# Fitting a nanobody to a helical site of mixed chemistry

Leucine and valine offer a binder greasy surfaces to cover, but on this helical site they lie among glutamates, aspartates, lysines and arginines. A binder has to accommodate both kinds of chemistry, since burying a charge without a partner is costly.

The target was a nucleotidyltransferase from a Chloroflexota bacterium, possibly just one domain of it, and the binder was a nanobody. All structures and binding outcomes here were computed, and none was measured.

Target sequence: MVESIDDRLNLARELLQVARDEFAKAEEAKGRAAVIGLRNACGKGWLAALEATNWYFLMQGVSESQLPENDRGRKYFAAQYMDRSMRRAYLEMRETFHIDGYYDASVDFDDMPRHFSELEEYIDAMEESGRNGSG

Starting nanobody: DVQLVESGGGLVQAGGSLGLSCAASGTTSNIILPGWYRQAPGKQREMVATSSDTGVLLYADSAKGRFTISRDNAKNTVYLQMNSLKPEDTAVYYCNYVQLRGDGTLKYYWGQGTQVTVSS

Structure prediction before any mutation:
């Protein structure tokens, strides 16, 4: 099987859709089940952001074996390959989905559709920058 | 490492049915997205169906209402039941597993694929 760089970008979009569907199920739940569902949805959202970010690094010429494997490495690569606007967007995805959503479960349910839209915009921005920047 | 073995492909007439299976072996902990993809000649590989670790099912629009993904977690096996097959479903079907590693990164595993051919 020939692995495609675009597999990561495609998976990012699948994870976003999984996150949306997990959130929809969480909205129908009550109490702890709703909170667990929200955390799971945000966890998938964070993984979506990570896959789009790694796809972008691959498009900048980073090899598969050199992709960052932890938060410190991702911060270092963001400093090398992203402009300030992109780095801010990355950190906002991390704050919303990883910190506030997954770890703290402090994100308001009413805000989640907006957060998913912002995640979709993030993925779209990574794709646009990656395809244009490679030219 | 995870090894994936697909089976169940073949030749079938339009309107017919096939069942695919994908058995996973090896280090199969933390599989978050077992699923089925397909690639027709000259086209990009596309998702057909995915079953998340939390029970969310995703289907491509072309598969909804005709295909059913299911899992047997005890056997580490994922299935795709394909009904009402059309010539446009002709493709190589690939099993895909996505594993969440302890460092928070994802690793992808692909089977070698199984040919499905739907004759008109």
């Amino acid at each position: 099987m020939v692995e495609s760089i675009d597999d990561r970008l495609n998976l990012a979009r699948e994870l976003l859709q999984v996150a949306r569907d997990e959130f929809a199920k969480a909205e129908e739940a009550k109490g702890r089940a709703a909170v667990i569902g929200l955390r799971n949805a945000c966890g998938k959202g964070w993984l979506a952001a990570l896959e789009a970010t790694n796809w972008y690094f691959l498009m900048q010429g980073v090899s598969e074996s050199q992709l960052p494997e932890n938060d410190r490495g991702r911060k270092y690569f963001a400093a090398q390959y992203m402009d300030r606007s992109m780095r801010r967007a990355y950190l906002e995805m991390r704050e919303t989905f990883h910190i506030d959503g997954y770890y703290d479960a402090s994100v308001d349910f009413d805000d989640m559709p907006r957060h998913f839209s912002e995640l979709e915009e993030y993925i779209d921005a990574m794709e646009e920058s990656g395809r244009n920047g490679s030219g | 490492d995870v090894q994936l073995v697909e089976s169940g492909g073949g030749l079938v007439q339009a309107g017919g049915s096939l069942g695919l299976s994908c058995a996973a072996s090896g280090t199969t902990s933390n599989i978050i997205l077992p699923g089925w993809y397909r690639q027709a000649p000259g086209k990009q590989r596309e998702m057909v169906a995915t079953s998340s670790d939390t029970g969310v099912l995703l289907y491509a629009d072309s598969a909804k209402g005709r295909f059913t993904i299911s899992r047997d977690n005890a056997k580490n096996t994922v299935y795709l039941q394909m009904n009402s097959l059309k010539p446009e479903d002709t493709a190589v079907y690939y099993c895909n597993y996505v594993q969440l590693r302890g460092d928070g990164t994802l690793k992808y595993y692909w089977g070698q694929g199984t040919q499905v051919t739907v004759s008109s």

Numbering runs sequentially along each chain, without an antibody scheme. Each variant was made from the best design so far and compared with it.

## Gly104→Leu

Gly104, in the binder's CDR3 loop, only grazed the target's Leu47 and Leu50. Leucine there was favored by the calculation and carried forward. It packed against both target leucines, probably covering hydrophobic surface that glycine had left open.

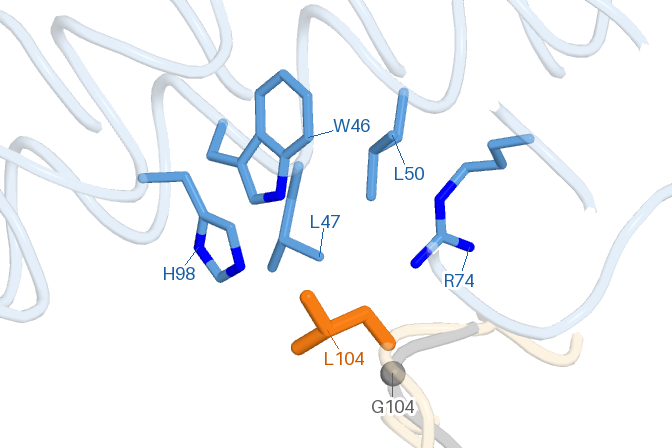
Gly104→Leu near the target's Leu47 and Leu50, with the old side chain in gray, the new one in orange and target residues in blue. Dashes in these pictures mark polar contacts in a single prediction; the text goes by what most predictions agree on, which may be fewer bonds.

## Ser52→Gly

In CDR2, Ser52 rested against the target's Val18. The glycine variant ranked worse. It made no steady contact at this position, so even serine's small side chain seems to have been useful.

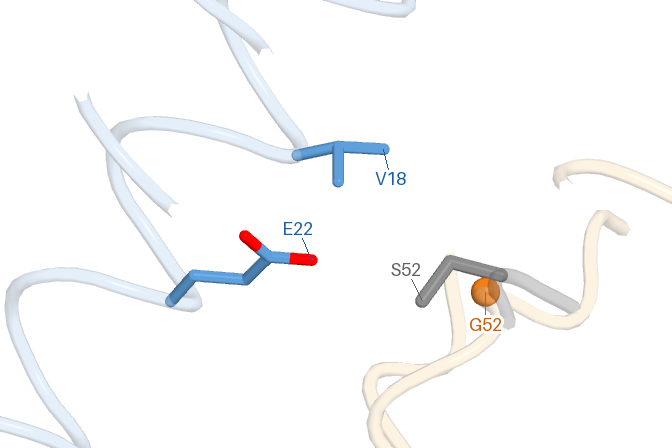
Ser52→Gly beside the target's Val18 and Glu22.

## Leu58→Pro

Leu58, also in CDR2, lay across the target's Glu14, Gln17 and Val18. Proline brought a predicted loss. It kept only Gln17, the pose shifted, and the binder's Asp53 lost its salt bridge to the target's Lys44. The ring's short reach and backbone constraint may both have contributed.

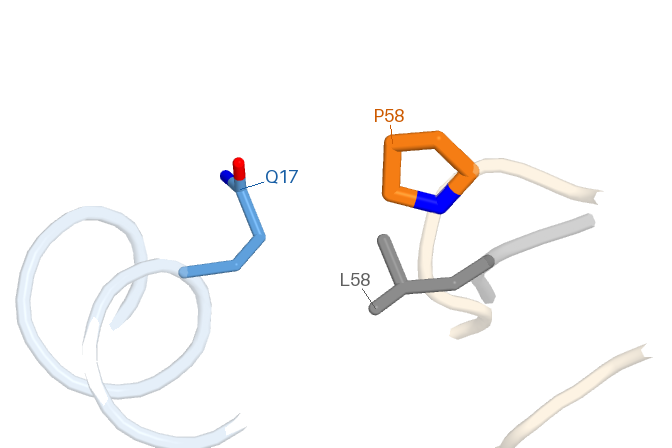
Leu58→Pro near the target's Gln17, with the old binder laid onto the new pose.

## Leu100→Tyr

CDR3's Leu100 leaned on the target's Leu47. The calculation disfavored tyrosine, which found no lasting contact. Its long, rigid ring perhaps could not settle where leucine had.

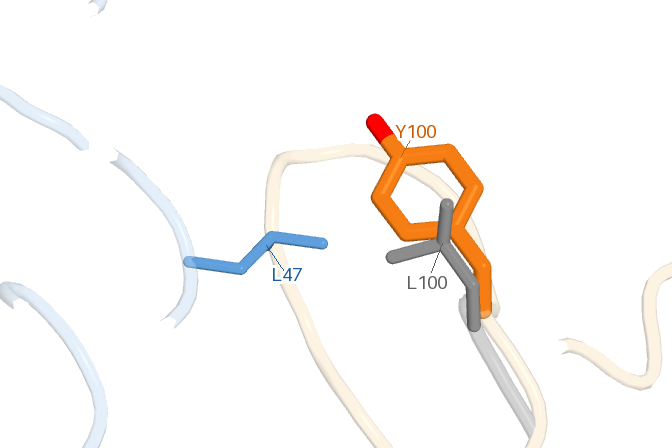
Leu100→Tyr next to the target's Leu47.

## Leu106→Phe/Tyr108→Phe

Further along CDR3, Leu106 touched the target's Glu51, while Tyr108 hydrogen-bonded to that glutamate and lay against Asp7, Arg8 and Leu11. The double edit ranked far worse. Phe106 added contacts with the target's Leu11, Leu15 and Leu47, but Phe108 lacked the hydroxyl for the hydrogen bond. Burying Glu51 without that partner could explain the result, though neither edit was tested alone.

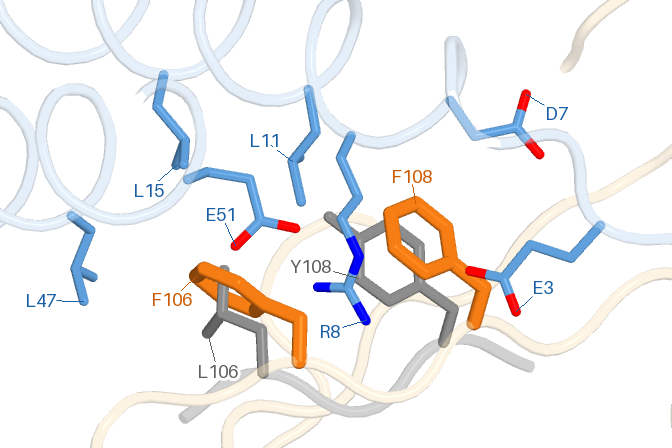
Leu106→Phe/Tyr108→Phe among the target's Arg8, Leu11, Leu47 and Glu51.

## Gly55→Gln

Gly55 in CDR2 just brushed the target's Lys25. With glutamine the ranking was essentially unchanged, and the edit was not kept. The longer side chain hardly engaged the lysine either.

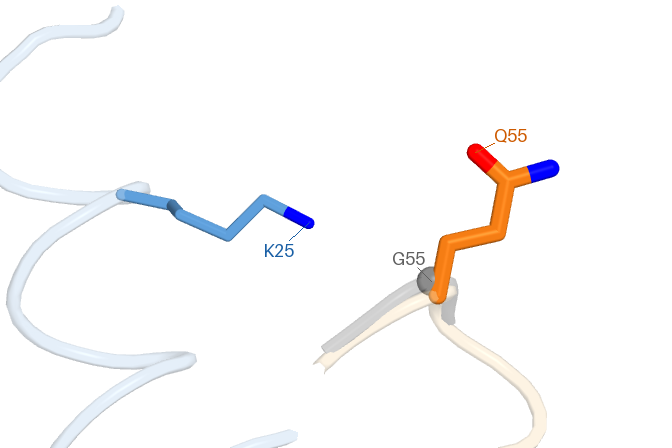
Gly55→Gln near the target's Lys25.

## Ile32→Leu/Val56→Gln

Ile32 in CDR1 skimmed the target's Leu15 and Leu47, and Val56 in CDR2 covered Val18, Asp21 and Glu22. A large predicted loss followed. Leu32 reached the target's Leu11, but Gln56 held no steady contact and the binder's Leu100 left Leu47. Losing valine's compact packing is a plausible cause, although the edits cannot be separated.

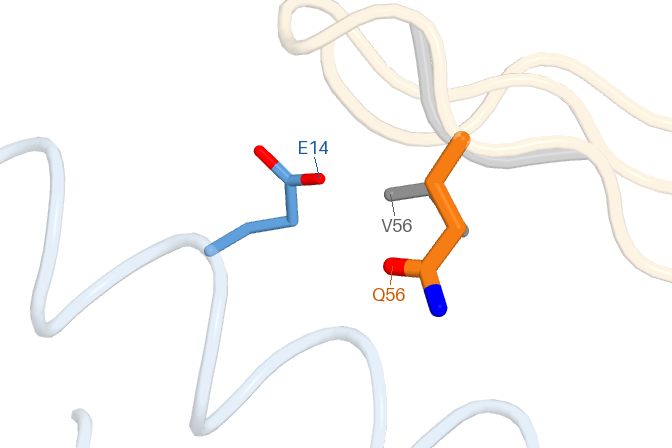
Val56→Gln and the target's Glu14, with the old binder laid onto the new pose.

## Asp53→Leu

Asp53 in CDR2 formed a salt bridge with the target's Lys44 while sitting near the like-charged Glu22. Leucine was strongly disfavored, and the binder could no longer be placed with confidence. The salt bridge may have been worth more than relief from the repulsion, or leucine may simply have suited this charged spot poorly.

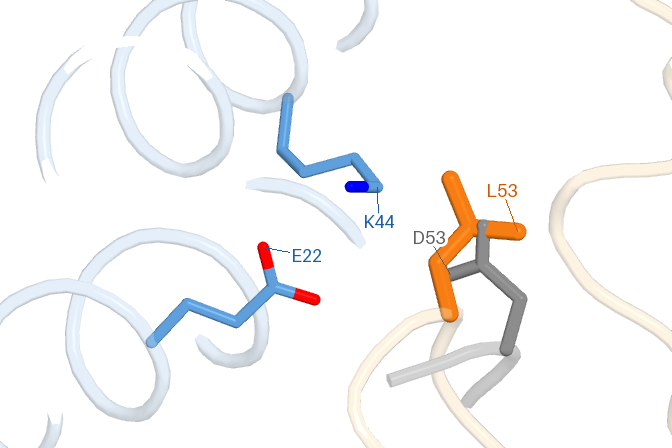
Asp53→Leu by the target's Glu22 and Lys44.

## Leu58→Ile

This edit moved the branch point of Leu58, which spanned the target's Glu14, Gln17 and Val18. The isomer ranked worse. Ile58 no longer reached Glu14, nor did the binder's Met47, and the binder's Val56 came off Val18. Shape apparently mattered as well as hydrophobicity.

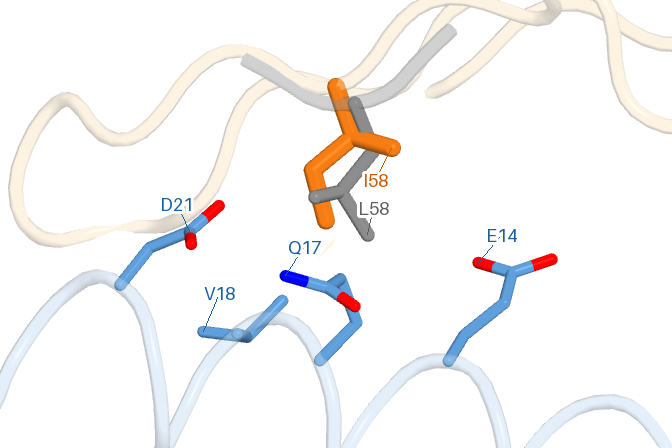
Leu58→Ile facing the target's Glu14, Gln17 and Val18.

## Ser52→Leu/Leu104→Val

The binder's Ser52 sat on the target's Val18, and its Leu104 on Leu47 and Leu50. Changing both gave a large predicted loss. Leu52 spread onto Glu14 and Gln17, Val104 gave up Leu47, and the framework's Tyr37 lost its hydrogen bond to the target's Glu14. Crowding at one position, short reach at the other, or both could have been responsible.

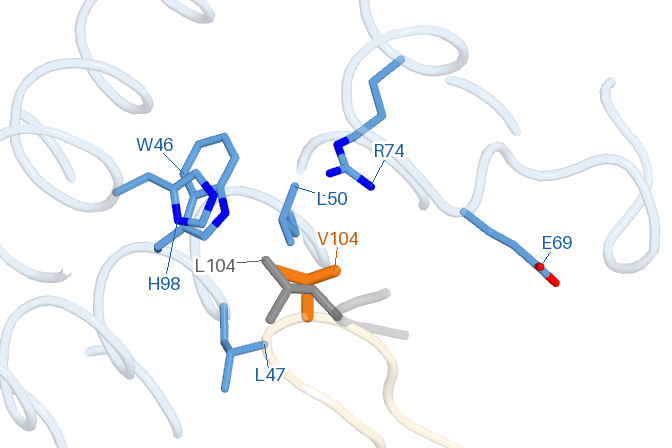
Leu104→Val near the target's Trp46, Leu47 and Leu50.

## Leu58→Tyr

Here a ring replaced Leu58 over the target's Glu14, Gln17 and Val18. The calculation strongly disfavored it. Tyr58 lay on Val18 and Asp21, both of which the binder's Val56 lost, suggesting that the ring displaced its neighbor.

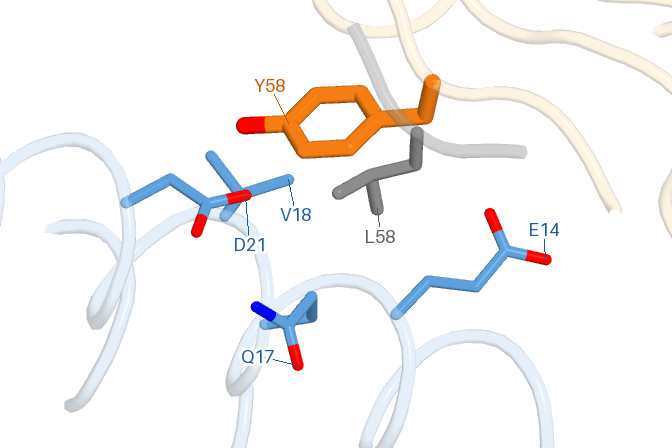
Leu58→Tyr beside the target's Val18 and Asp21.

## Thr105→Asn

Thr105 in CDR3 made only glancing contact with Glu69 in a target loop. Asparagine gave a predicted gain and joined Leu104 in the best design so far. It packed against Glu69 and hydrogen-bonded to that residue's backbone and to the target's Arg74, which also bonded to the backbone of the binder's Leu104. Closer engagement of this polar edge probably helped.

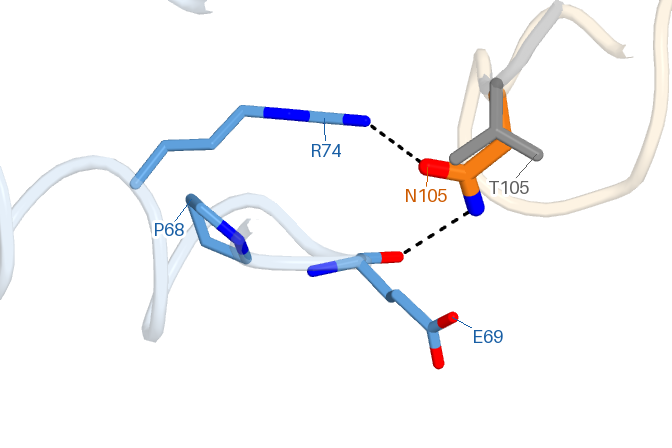
Thr105→Asn among the target's Pro68, Glu69 and Arg74.

## Gly55→Thr/Leu104→Val

The binder's Gly55 was barely in reach of the target's Lys25, while Leu104 covered Leu47 and Leu50 and bonded through its backbone to Arg74. This variant ranked far worse. The pose shifted, Val104 moved to the target's His98 and Ile99, and Thr55 only grazed Val18. Valine may have been too short, but threonine could equally have strained CDR2.

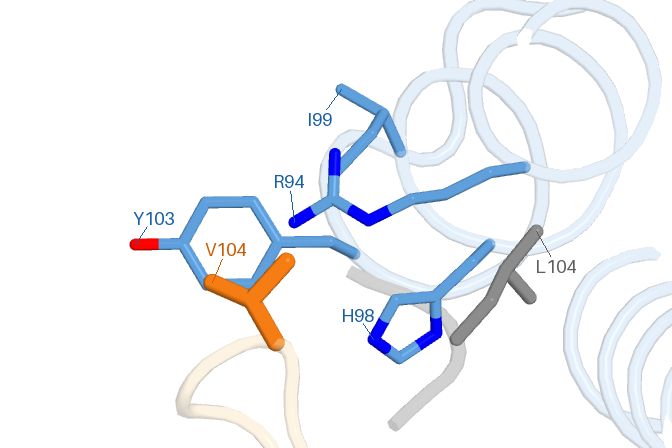
Leu104→Val near the target's His98 and Ile99, with the old binder laid onto the new pose.

## Leu106→Met/Tyr108→His

The binder's Leu106 and Tyr108 both met the target's Glu51, and the tyrosine also lay along Asp7, Arg8 and Leu11. The predicted loss was large. Met106 added Leu15 and Leu47, while His108 kept the Glu51 hydrogen bond but lost Asp7 and Arg8. The binder's Leu104 also left Leu47. Preserving that bond was not enough in this pair, so the original shapes probably mattered too.

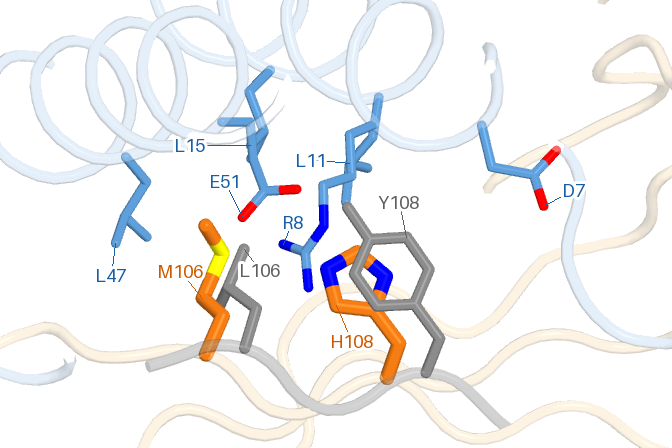
Leu106→Met/Tyr108→His with the target's Asp7, Arg8, Leu11 and Glu51.

## Leu58→Asn/Asn105→Leu

This pair exchanged residue types between the binder's Leu58, on the target's Glu14, Gln17 and Val18, and Asn105, bonded to Glu69 and Arg74. It was heavily disfavored. Asn58 had no stable contact and Leu105 scarcely met Glu69. Both positions lost their hold, so either could have driven the result.

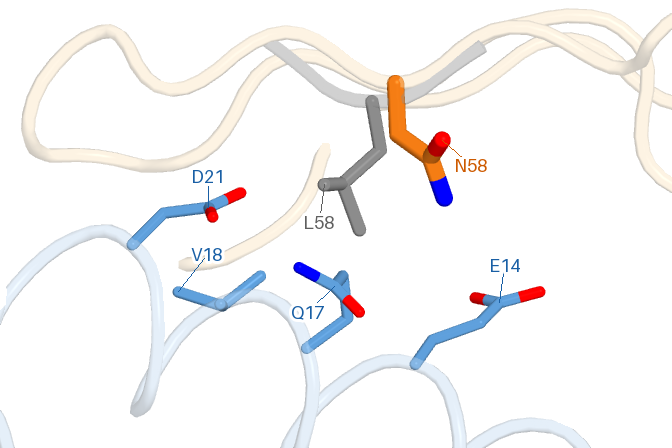
Leu58→Asn opposite the target's Glu14, Gln17 and Val18.

## Asp103→Asn

Asp103 in CDR3 touched the target's Asn70 and made a backbone hydrogen bond to Arg74. Removing its charge left the ranking about level, and aspartate stayed. Asn103 kept both contacts, though the binder's Leu104 lost its own bond to Arg74. The charge appeared dispensable in this design.

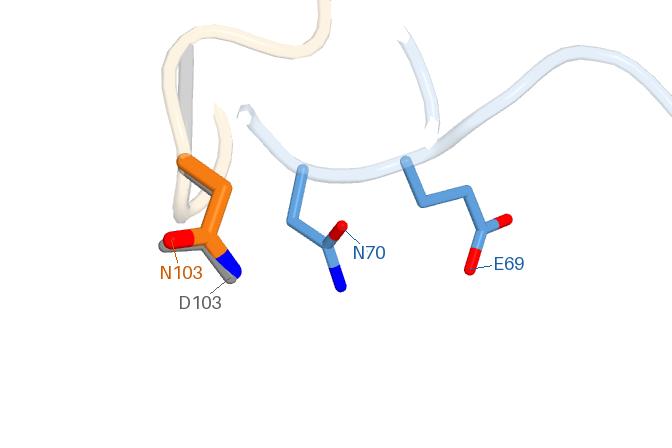
Asp103→Asn near the target's Glu69 and Asn70.

## Ser52→Lys/Asp103→Asn

The binder's Ser52 rested on the target's Val18, and Asp103 met Asn70 and Arg74. Editing them together ranked far worse, and no reliable pose emerged. Because Asp103→Asn alone had changed little, lysine was the likely cause, perhaps too long and too charged to sit against Val18.

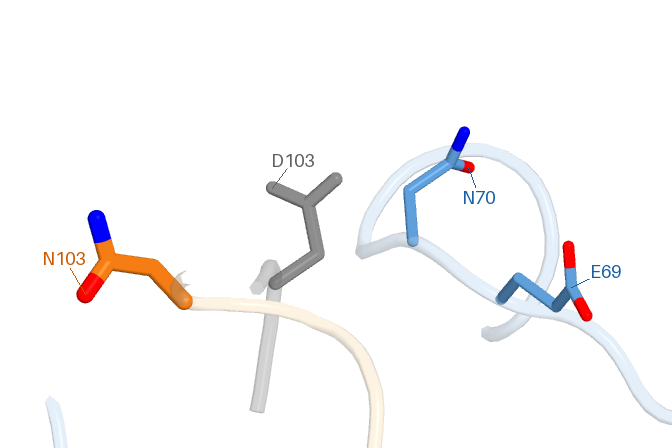
Asp103→Asn near the target's Glu69 and Asn70, with the variant laid onto the earlier design's pose.

## Leu104→Phe/Asn105→Tyr

In CDR3, Leu104 covered the target's Leu47 and Leu50, and Asn105 hydrogen-bonded to Glu69 and Arg74. The calculation favored the aromatic pair, and both edits were kept. Phe104 retained both leucines and added the target's Trp46, His98 and Tyr102. Tyr105 packed on Glu69 without asparagine's hydrogen bonds, while the binder's Asp103 gained one to the backbone of the target's Asp71. Fuller hydrophobic packing may have outweighed the lost bonds, but neither edit can be credited alone.

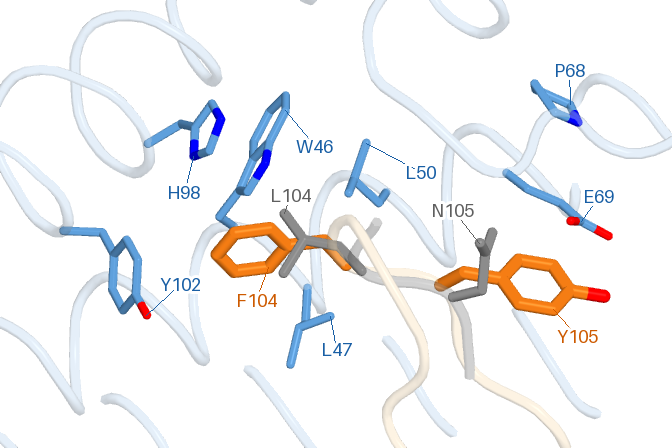
Leu104→Phe/Asn105→Tyr with the target's Trp46, Leu47, Leu50, Glu69, His98 and Tyr102.

## What this target wants from a binder

The best design overall differed from the start by Gly104→Phe/Thr105→Tyr. It ranked far better than the starting nanobody, with a confidently predicted interface.

Final nanobody: DVQLVESGGGLVQAGGSLGLSCAASGTTSNIILPGWYRQAPGKQREMVATSSDTGVLLYADSAKGRFTISRDNAKNTVYLQMNSLKPEDTAVYYCNYVQLRGDFYLKYYWGQGTQVTVSS

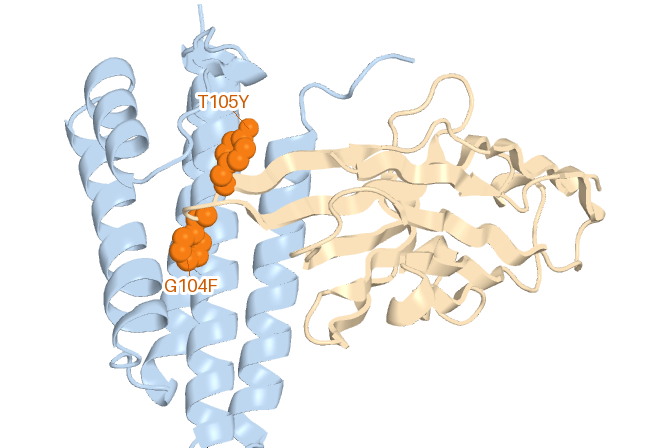
The final complex, with the target in pale blue, the binder in pale orange and side chains that differ from the start as orange spheres.

The predictions favored a large hydrophobic residue at binder position 104, facing the target's Leu47, Leu50 and surrounding aromatics. At 105 they favored a side chain that engaged the target's Glu69: asparagine, or tyrosine alongside Phe104. Nearby, they supported keeping the binder's Leu100, along with Leu106 and Tyr108 at the target's Glu51.

In CDR2, they favored the existing fit around the target's Val18: small Ser52, Leu58 and, on less direct evidence, Val56, with Asp53 paired to the target's Lys44. The framework contributed too, with Tyr37 bonded to the target's Glu14 and Arg45 paired with its Asp7, although neither was edited.

The predictions argued against reshaping the binder's Leu58, removing or enlarging the side chain of Ser52, or making Asp53 hydrophobic. Valine at 104 appeared only in disfavored pairs. Extra contacts were no guarantee of a predicted gain, as several variants that added them gave up established packing or hydrogen bonds and ranked worse.